A phenylalanine sits in a loop near the end of our target, the small ribosomal subunit protein uS7. Around it lie a helix bearing methionine and arginine, a short strand and an aromatic tail.

Here is the target: MEVEDKMVGKFINQVMERGKKTVARKIVYGAFKLVKTESKKDPVEVFRKAIENSAPLLQVRSRRVGGATYQVPMEVKPEKATSLAMKWILAAARAKKGKSMMVKLAEELLAAYKNEGAAVRKKEDTHRMAEANRAFAHFAW

And here is our starting binder, with 65 residues and two helices: SKDFIRMLRKNIRMNQRQLRKMIRMLKRVEGKDPEKAREARKLIRYFKKQIRINKKMLREEKRKQ

The predicted pose of the binder on its target:
Amino acid sequence: MEVEDKMVGKFINQVMERGKKTVARKIVYGAFKLVKTESKKDPVEVFRKAIENSAPLLQVRSRRVGGATYQVPMEVKPEKATSLAMKWILAAARAKKGKSMMVKLAEELLAAYKNEGAAVRKKEDTHRMAEANRAFAHFAW
Amino acid sequence: SKDFIRMLRKNIRMNQRQLRKMIRMLKRVEGKDPEKAREARKLIRYFKKQIRINKKMLREEKRKQ
Repeated sequence: MEVEDKMVGKFINQVMERGKKTVARKIVYGAFKLVKTESKKDPVEVFRKAIENSAPLLQVRSRRVGGATYQVPMEVKPEKATSLAMKWILAAARAKKGKSMMVKLAEELLAAYKNEGAAVRKKEDTHRMAEANRAFAHFAW
Repeated sequence: SKDFIRMLRKNIRMNQRQLRKMIRMLKRVEGKDPEKAREARKLIRYFKKQIRINKKMLREEKRKQ
């Protein structure tokens, strides 16, 4: 019996539209087949590295204190960071044009594996915005 | 890089808006409500520092262009 990787299962659920899990599984595993062909690497390992490279450590959250609203850099819990990385990989793939979803997803996964691509850039920009709001850490609240 | 510059400019504008709001609040409560005046002064210092950091980062990012 083949056991589906738990993280892959979570990603399939995010890919799924209108409850069509069979279609989502076909897209994800089809993309994995393309990843294997192009990289000659284990697609699950490529996927896990792509998530790791796209997962943020910090993000900015709005807070209201003393009649003011300001942006606060906050640590991202591991489960949330994984969810955000999956979301950004999927959004980056969907934004590509002129190709099947399998191809778009394989391209983004390979790019993220190499620490490149739109999902990784989103992670980097998220960290840079957290740095842009670092004054919060220096104030006694 | 261009996207990050846009994000920084937006962040600066938001902090400037909040700074102006706190300056107005301080003028209303100074001499009347010491607790709110102290809080407003603290937030004014915070937003001024935040804007300085953001503007420095914006200048550095522009030099990379």

That phenylalanine is Phe136, and every residue we meet numbered 65 or higher is the target's. All the structures, like every gain, loss or tie, are computational estimates rather than measurements. Each mutant is made from the best design so far, the incumbent.

## Position 46

We begin with isoleucine in place of Tyr46, which touches the target's Tyr70, Ala135, Phe136, Phe139 and Trp141. The change is predicted to be neutral for binding, so the incumbent stays. Isoleucine keeps only Phe136, but the binder's Phe47 and Gln50 now reach that ring too, perhaps compensating.

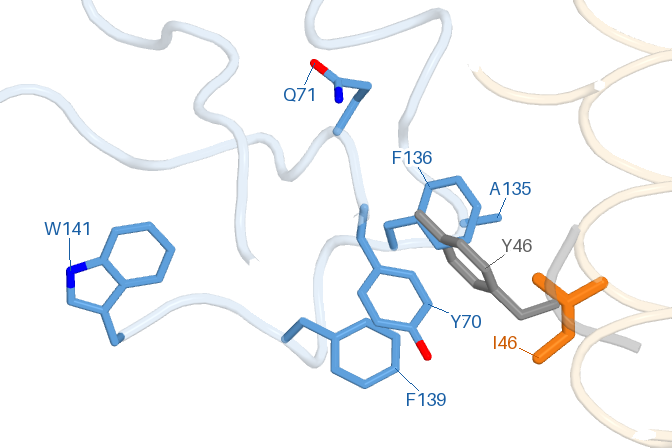
Isoleucine (orange) in place of Tyr46 (gray), with target residues including Tyr70 and Phe136 in blue. Each close-up shows one of several predicted models, with close polar atoms joined by dashes; the discussion ignores those that don't recur across predictions.

## Position 18

Next comes valine in place of Gln18, which hydrogen-bonds to the target's Thr69 backbone. This mutant is expected to bind far less avidly than the incumbent. No reliable pose emerges; valine's side chain cannot make that bond and suits helices poorly, either of which may matter.

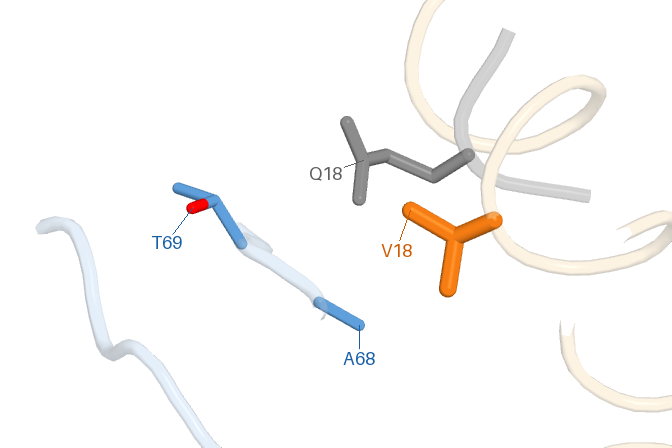
Valine in place of Gln18, beside the target's Ala68 and Thr69.

## Position 47

Now take tyrosine in place of Phe47, which rests against the target's Ala68. Modelled with the target, this mutant seems a much weaker binder. Its placement is too uncertain to tell us what the added hydroxyl does.

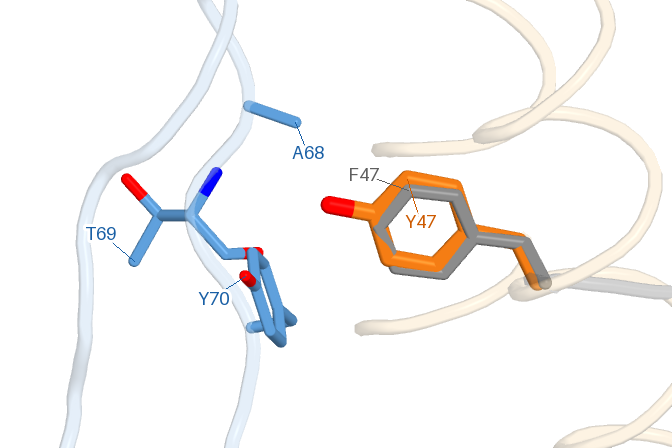
Tyrosine in place of Phe47, overlaid on the earlier pose by the target's Ala68, Thr69 and Tyr70.

## Position 50

Consider methionine in place of Gln50, which touches the target's Asn133 and hydrogen-bonds to the Ala135 backbone. With this mutation, the complex is predicted to form less readily. Methionine meets Asn133 and Phe136, but the backbone bond goes, as does the binder's Asn11 bond to Asn133. A long, nonpolar chain may fit this polar spot poorly.

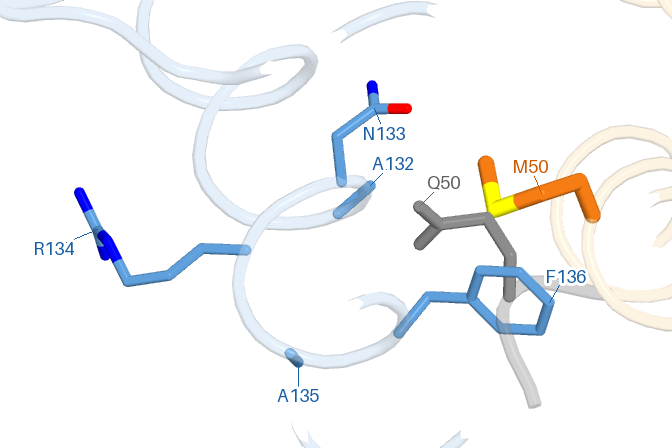
Methionine in place of Gln50, near the target's Asn133, Ala135 and Phe136.

## Position 46 again

We try leucine in place of Tyr46, amid the target's aromatic rings. The mutation appears beneficial to predicted binding, giving a new incumbent. Leucine keeps only Phe136, which the binder's Phe47 and Gln50 also pick up. Isoleucine does the same, so contacts don't explain the difference; leucine's greater comfort in a helix might.

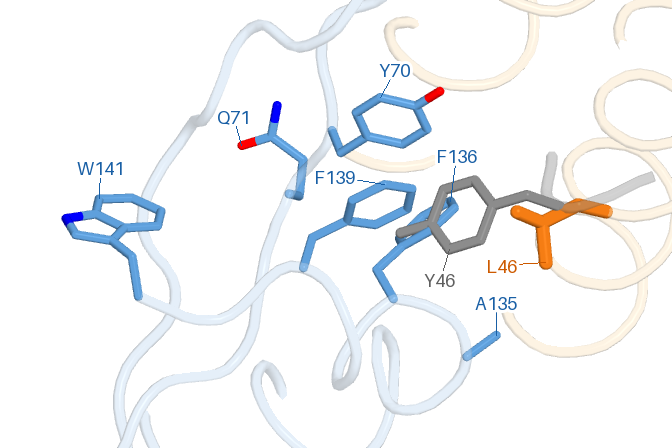
Leucine in place of Tyr46, with the target's Tyr70, Phe136 and Phe139.

## Position 4

Here is arginine in place of Phe4, which lies against the target's Arg128 and Met129. The change badly hurts computed binding. Arginine retains only Arg128, and the binder's Leu8 and Asn11 also lose Met129. Probably we have uncovered a greasy patch while bringing positive charges together.

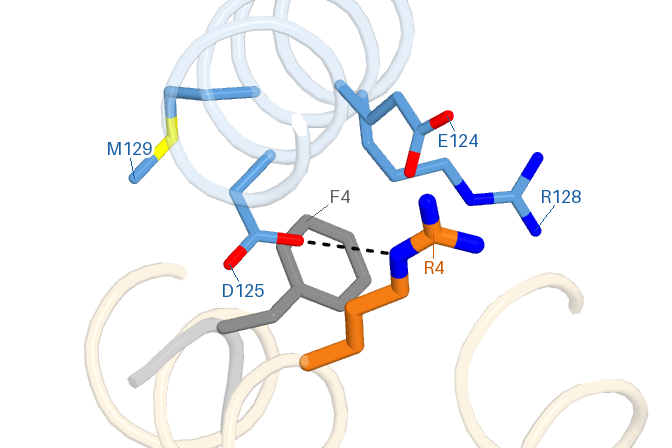
Arginine in place of Phe4, beside the target's Arg128 and Met129.

## Positions 7, 11, 46 and 61

Four mutations arrive together: leucine in place of Met7, glutamine in place of both Asn11 and Leu46, and serine in place of Glu61. The originals contact the target's Met129, Asn133, Phe136 and Arg128. This mutant is predicted to bind far less avidly. Gln11 still bonds to Asn133, but positions 7 and 46 only graze the target, and the Arg128 salt bridge disappears. Any of these losses could contribute.

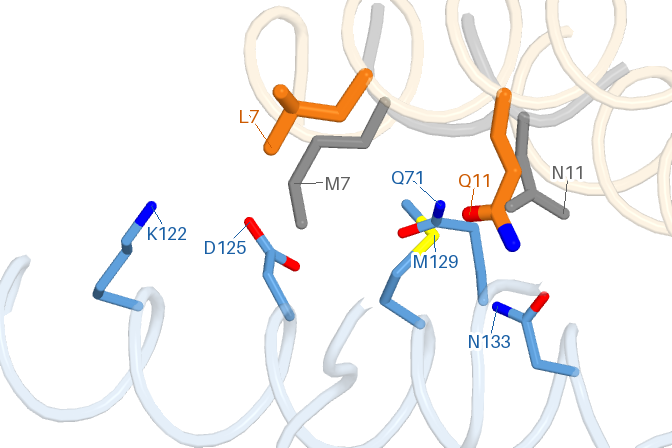
Glutamine in place of Asn11 and leucine in place of Met7, near the target's Met129 and Asn133.

## Positions 8, 14, 43 and 46

We put tryptophan in place of Leu8, histidine in place of Met14, isoleucine in place of Leu43 and valine in place of Leu46. The originals touch the target's Met129, Gln71, Tyr70 and Phe136, respectively. As modelled, this seems a far weaker binder. Without a trustworthy pose, we cannot single out a cause.

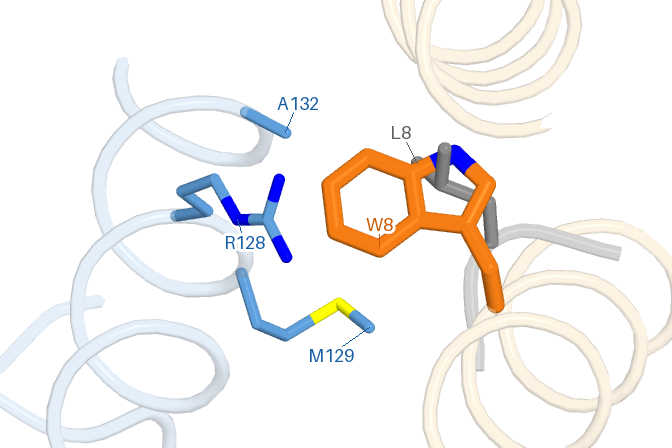
Tryptophan in place of Leu8, with the target's Arg128, Met129 and Ala132.

## Position 61

What about lysine in place of Glu61, the salt-bridge partner of the target's Arg128? If the binder takes this mutation, its complex is expected to form less readily. Lysine sits near the arginine, so attraction presumably becomes repulsion.

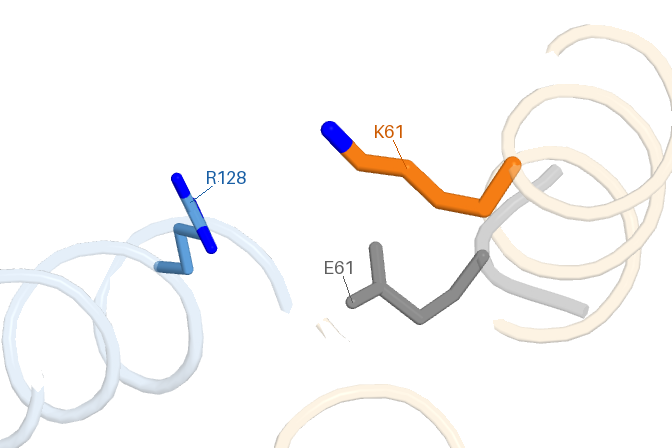
Lysine in place of Glu61, beside the target's Arg128.

## Position 47 again

We return to tyrosine in place of Phe47, whose ring now touches the target's Tyr70 and Phe136. The mutation appears beneficial in the predictions and joins the incumbent. Tyrosine keeps Phe136 and hydrogen-bonds to the Thr69 backbone, while the binder's Leu46 gains His138 and Phe139. Only Leu46 distinguishes this from our earlier attempt, so the smaller neighbour may let tyrosine settle against the strand.

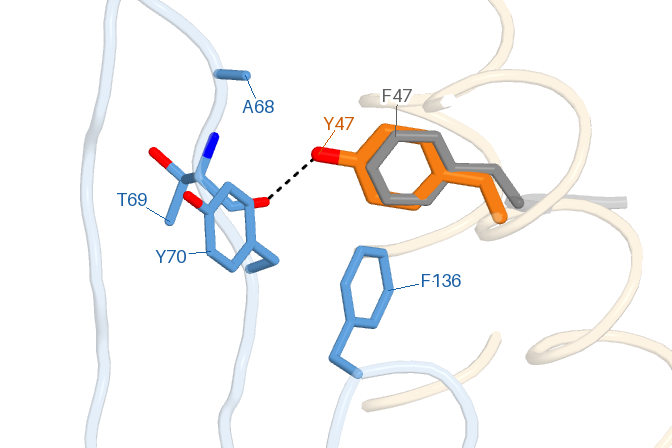
Tyrosine in place of Phe47, with the target's Thr69, Tyr70 and Phe136.

## Position 4 again

Now we have leucine in place of Phe4, over the target's Arg128 and Met129. The change is neutral for computed binding, and the incumbent stands. Leucine holds both contacts, suggesting that this patch needs no ring.

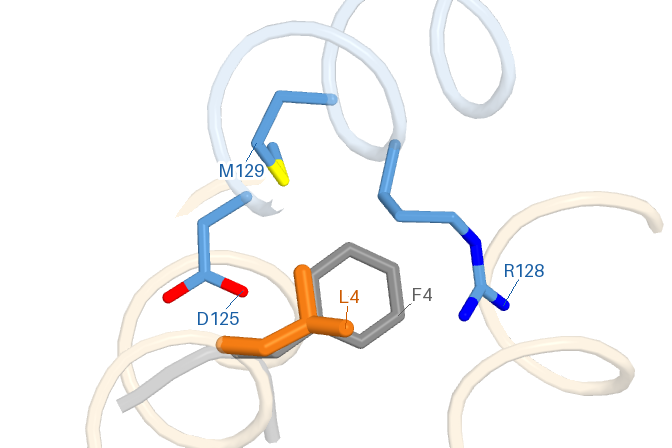
Leucine in place of Phe4, near the target's Arg128 and Met129.

## Positions 1, 14, 46 and 54

This mutant has glutamate in place of Ser1, leucine in place of both Met14 and Asn54, and tryptophan in place of Leu46. Ser1 only brushes the target, Met14 meets Gln71, Asn54 bonds to the Ala132 backbone, and Leu46 touches Phe136, His138 and Phe139. Predicted binding is far less avid than the incumbent's. The pose is unresolved, though crowding at 46 or losing the backbone bond could be responsible.

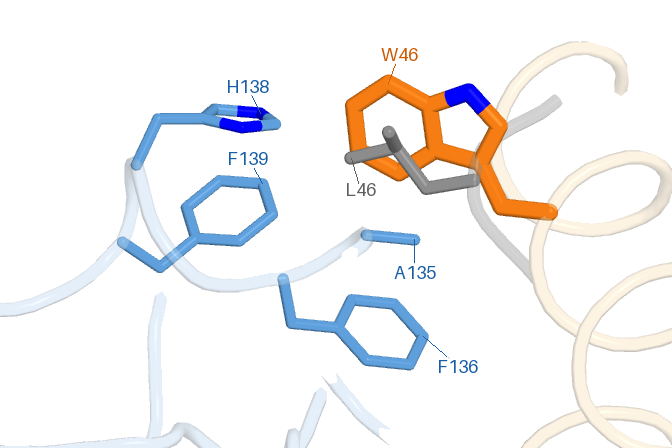
Tryptophan in place of Leu46, with the target's Phe136, His138 and Phe139.

## Positions 4, 14, 43 and 50

Take leucine in place of Phe4, phenylalanine in place of both Met14 and Leu43, and serine in place of Gln50. Phe4 covers the target's Arg128 and Met129, Met14 touches Gln71, Leu43 touches Phe139, and Gln50 hydrogen-bonds to Asn133 and Ala135. Modelled in complex, this seems a stronger binder, and all four mutations carry forward.

Phe14 spans the target's Thr69, Tyr70 and Gln71, while Phe43 reaches Ala68, Tyr70 and Phe139. Leu4 keeps the old contacts, and Ser50 touches Phe136 without glutamine's bonds. Broader packing along the strand may outweigh the lost hydrogen bonds, including Gln18's, but no single mutation can claim the credit.

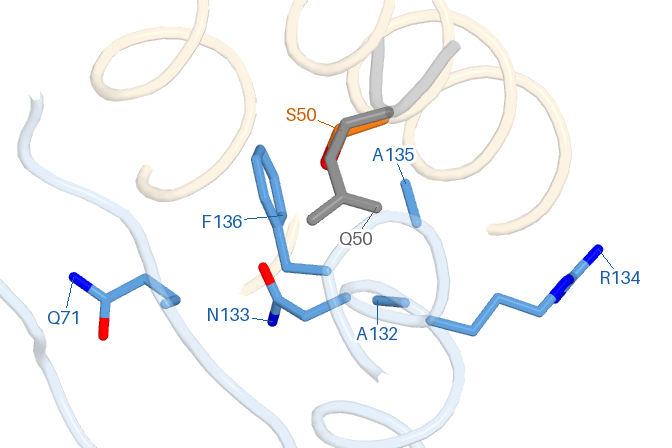
Serine in place of Gln50, near the target's Asn133, Ala135 and Phe136.

## Positions 15, 53, 57 and 64

Next are serine in place of Asn15, glutamine in place of Ile53, lysine in place of Met57 and tryptophan in place of Lys64. Asn15 grazes the target's Phe136, Ile53 and Met57 pack around Ala132, and Lys64 lies near Arg128. With these mutations, the complex is predicted to form much less readily. No dependable arrangement emerges; making two hydrophobic contacts polar is one plausible cause.

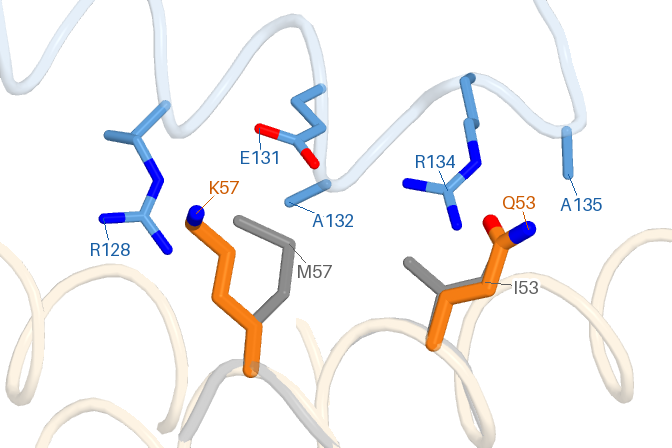
Lysine in place of Met57 and glutamine in place of Ile53, overlaid on the earlier pose by the target's Glu131, Ala132 and Arg134.

## Positions 43, 46, 47 and 50

We try leucine in place of Phe43, phenylalanine in place of Leu46, aspartate in place of Tyr47 and alanine in place of Ser50. Together the originals cover the target's strand and the rings around Phe136. The mutations appear detrimental to predicted binding. Positions 46 and 50 keep their partners, and Leu43 trades Ala68 for Val65. Asp47 bonds to Tyr70 but gives up Thr69 and Phe136, possibly the costlier exchange.

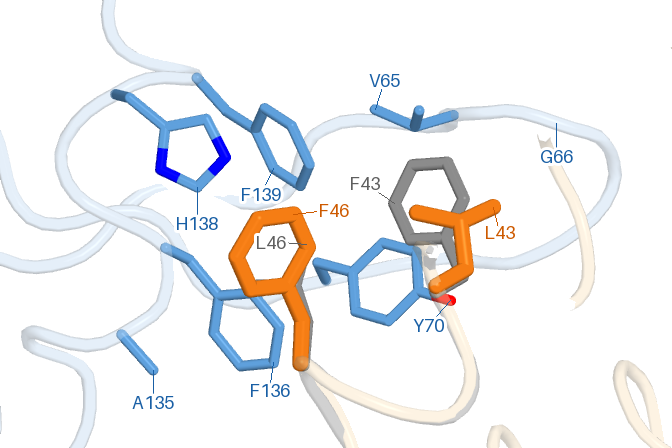
Leucine in place of Phe43 and phenylalanine in place of Leu46, with the target's Tyr70, Phe136 and Phe139.

## Positions 1, 4, 8 and 53

Here come glutamine in place of Ser1, glutamate in place of Leu4, isoleucine in place of Leu8 and threonine in place of Ile53. Ser1 skims the target's Asp125, both leucines cover Met129, and Ile53 meets Ala132 and Arg134. The changes severely hurt computed binding. The pose is uncertain, but lost hydrophobic surface at 4 and 53 may contribute.

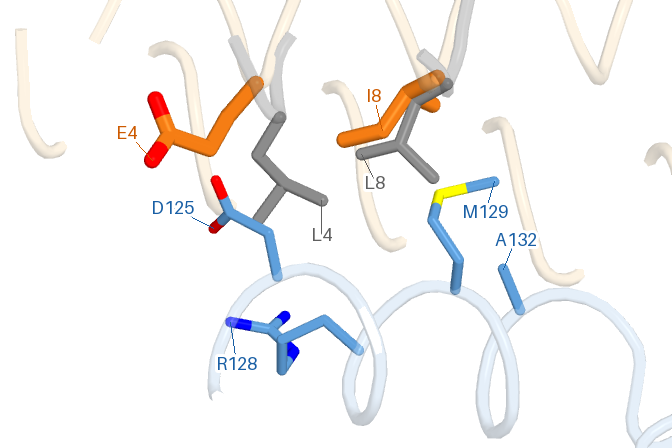
Glutamate in place of Leu4 and isoleucine in place of Leu8, overlaid on the earlier pose by the target's Arg128 and Met129.

## Positions 4, 14, 50 and 53

Consider tyrosine in place of both Leu4 and Ile53, histidine in place of Phe14 and methionine in place of Ser50. The first two touch the target's helix, Phe14 its strand, and Ser50 its Phe136. This mutant is expected to bind much less avidly. We get no convincing pose; methionine at 50 was already unfavorable alone, but may share the blame here.

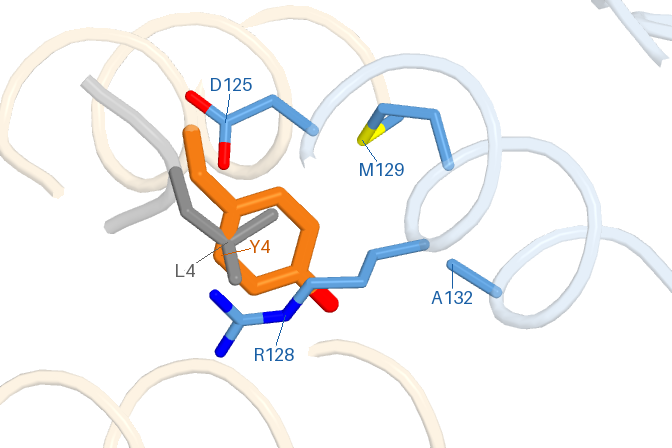
Tyrosine in place of Leu4, near the target's Arg128 and Met129.

## Positions 14, 22, 25 and 47

We put tryptophan in place of Phe14, phenylalanine in place of both Met22 and Tyr47, and leucine in place of Met25. All but Met25, which has no steady partner, contact the target's strand. As modelled, this seems a far weaker binder. Phe22 keeps Ala68, but Trp14 loses Gln71, Phe47 cannot bond to Thr69, and the binder's Glu61 loses its salt bridge. These losses may add up.

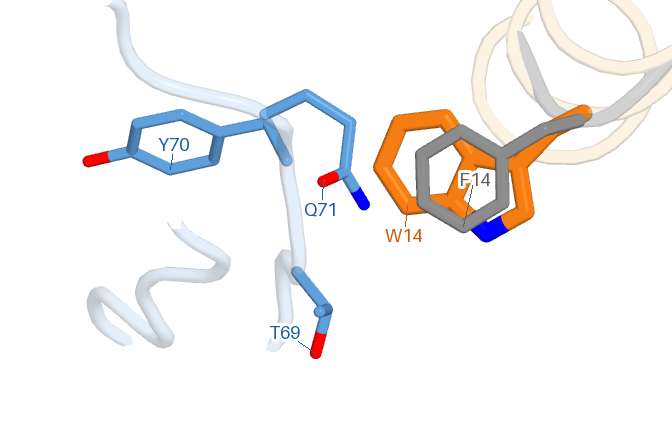
Tryptophan in place of Phe14, beside the target's Thr69, Tyr70 and Gln71.

## What this target wants

Our best design carries Leu4, Phe14, Phe43, Leu46, Tyr47 and Ser50. Its interface is confidently modelled, and it is predicted to bind far better than the start.

Here is its sequence: SKDLIRMLRKNIRFNQRQLRKMIRMLKRVEGKDPEKAREARKFIRLYKKSIRINKKMLREEKRKQ

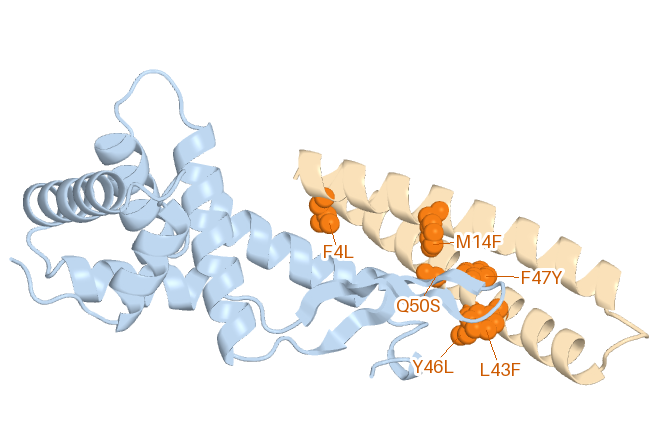
The whole final complex, with the target pale blue, the binder pale orange and the mutated side chains as orange spheres.

Around the target's Phe136, the predictions favor leucine at binder position 46 and, once that is present, tyrosine at 47 to reach the Thr69 backbone. They favor phenylalanines at 14 and 43 along the strand, with a small serine at 50, though these are supported only as a group.

Along the target's helix, they favor leucine or phenylalanine at 4 over Met129, glutamate at 61 opposite Arg128 and, more tentatively, hydrophobic side chains at 53 and 57. They argue against positive charge at 4 or 61, valine at 18 and methionine at 50. And position 47 reminds us to judge each side chain together with its neighbours.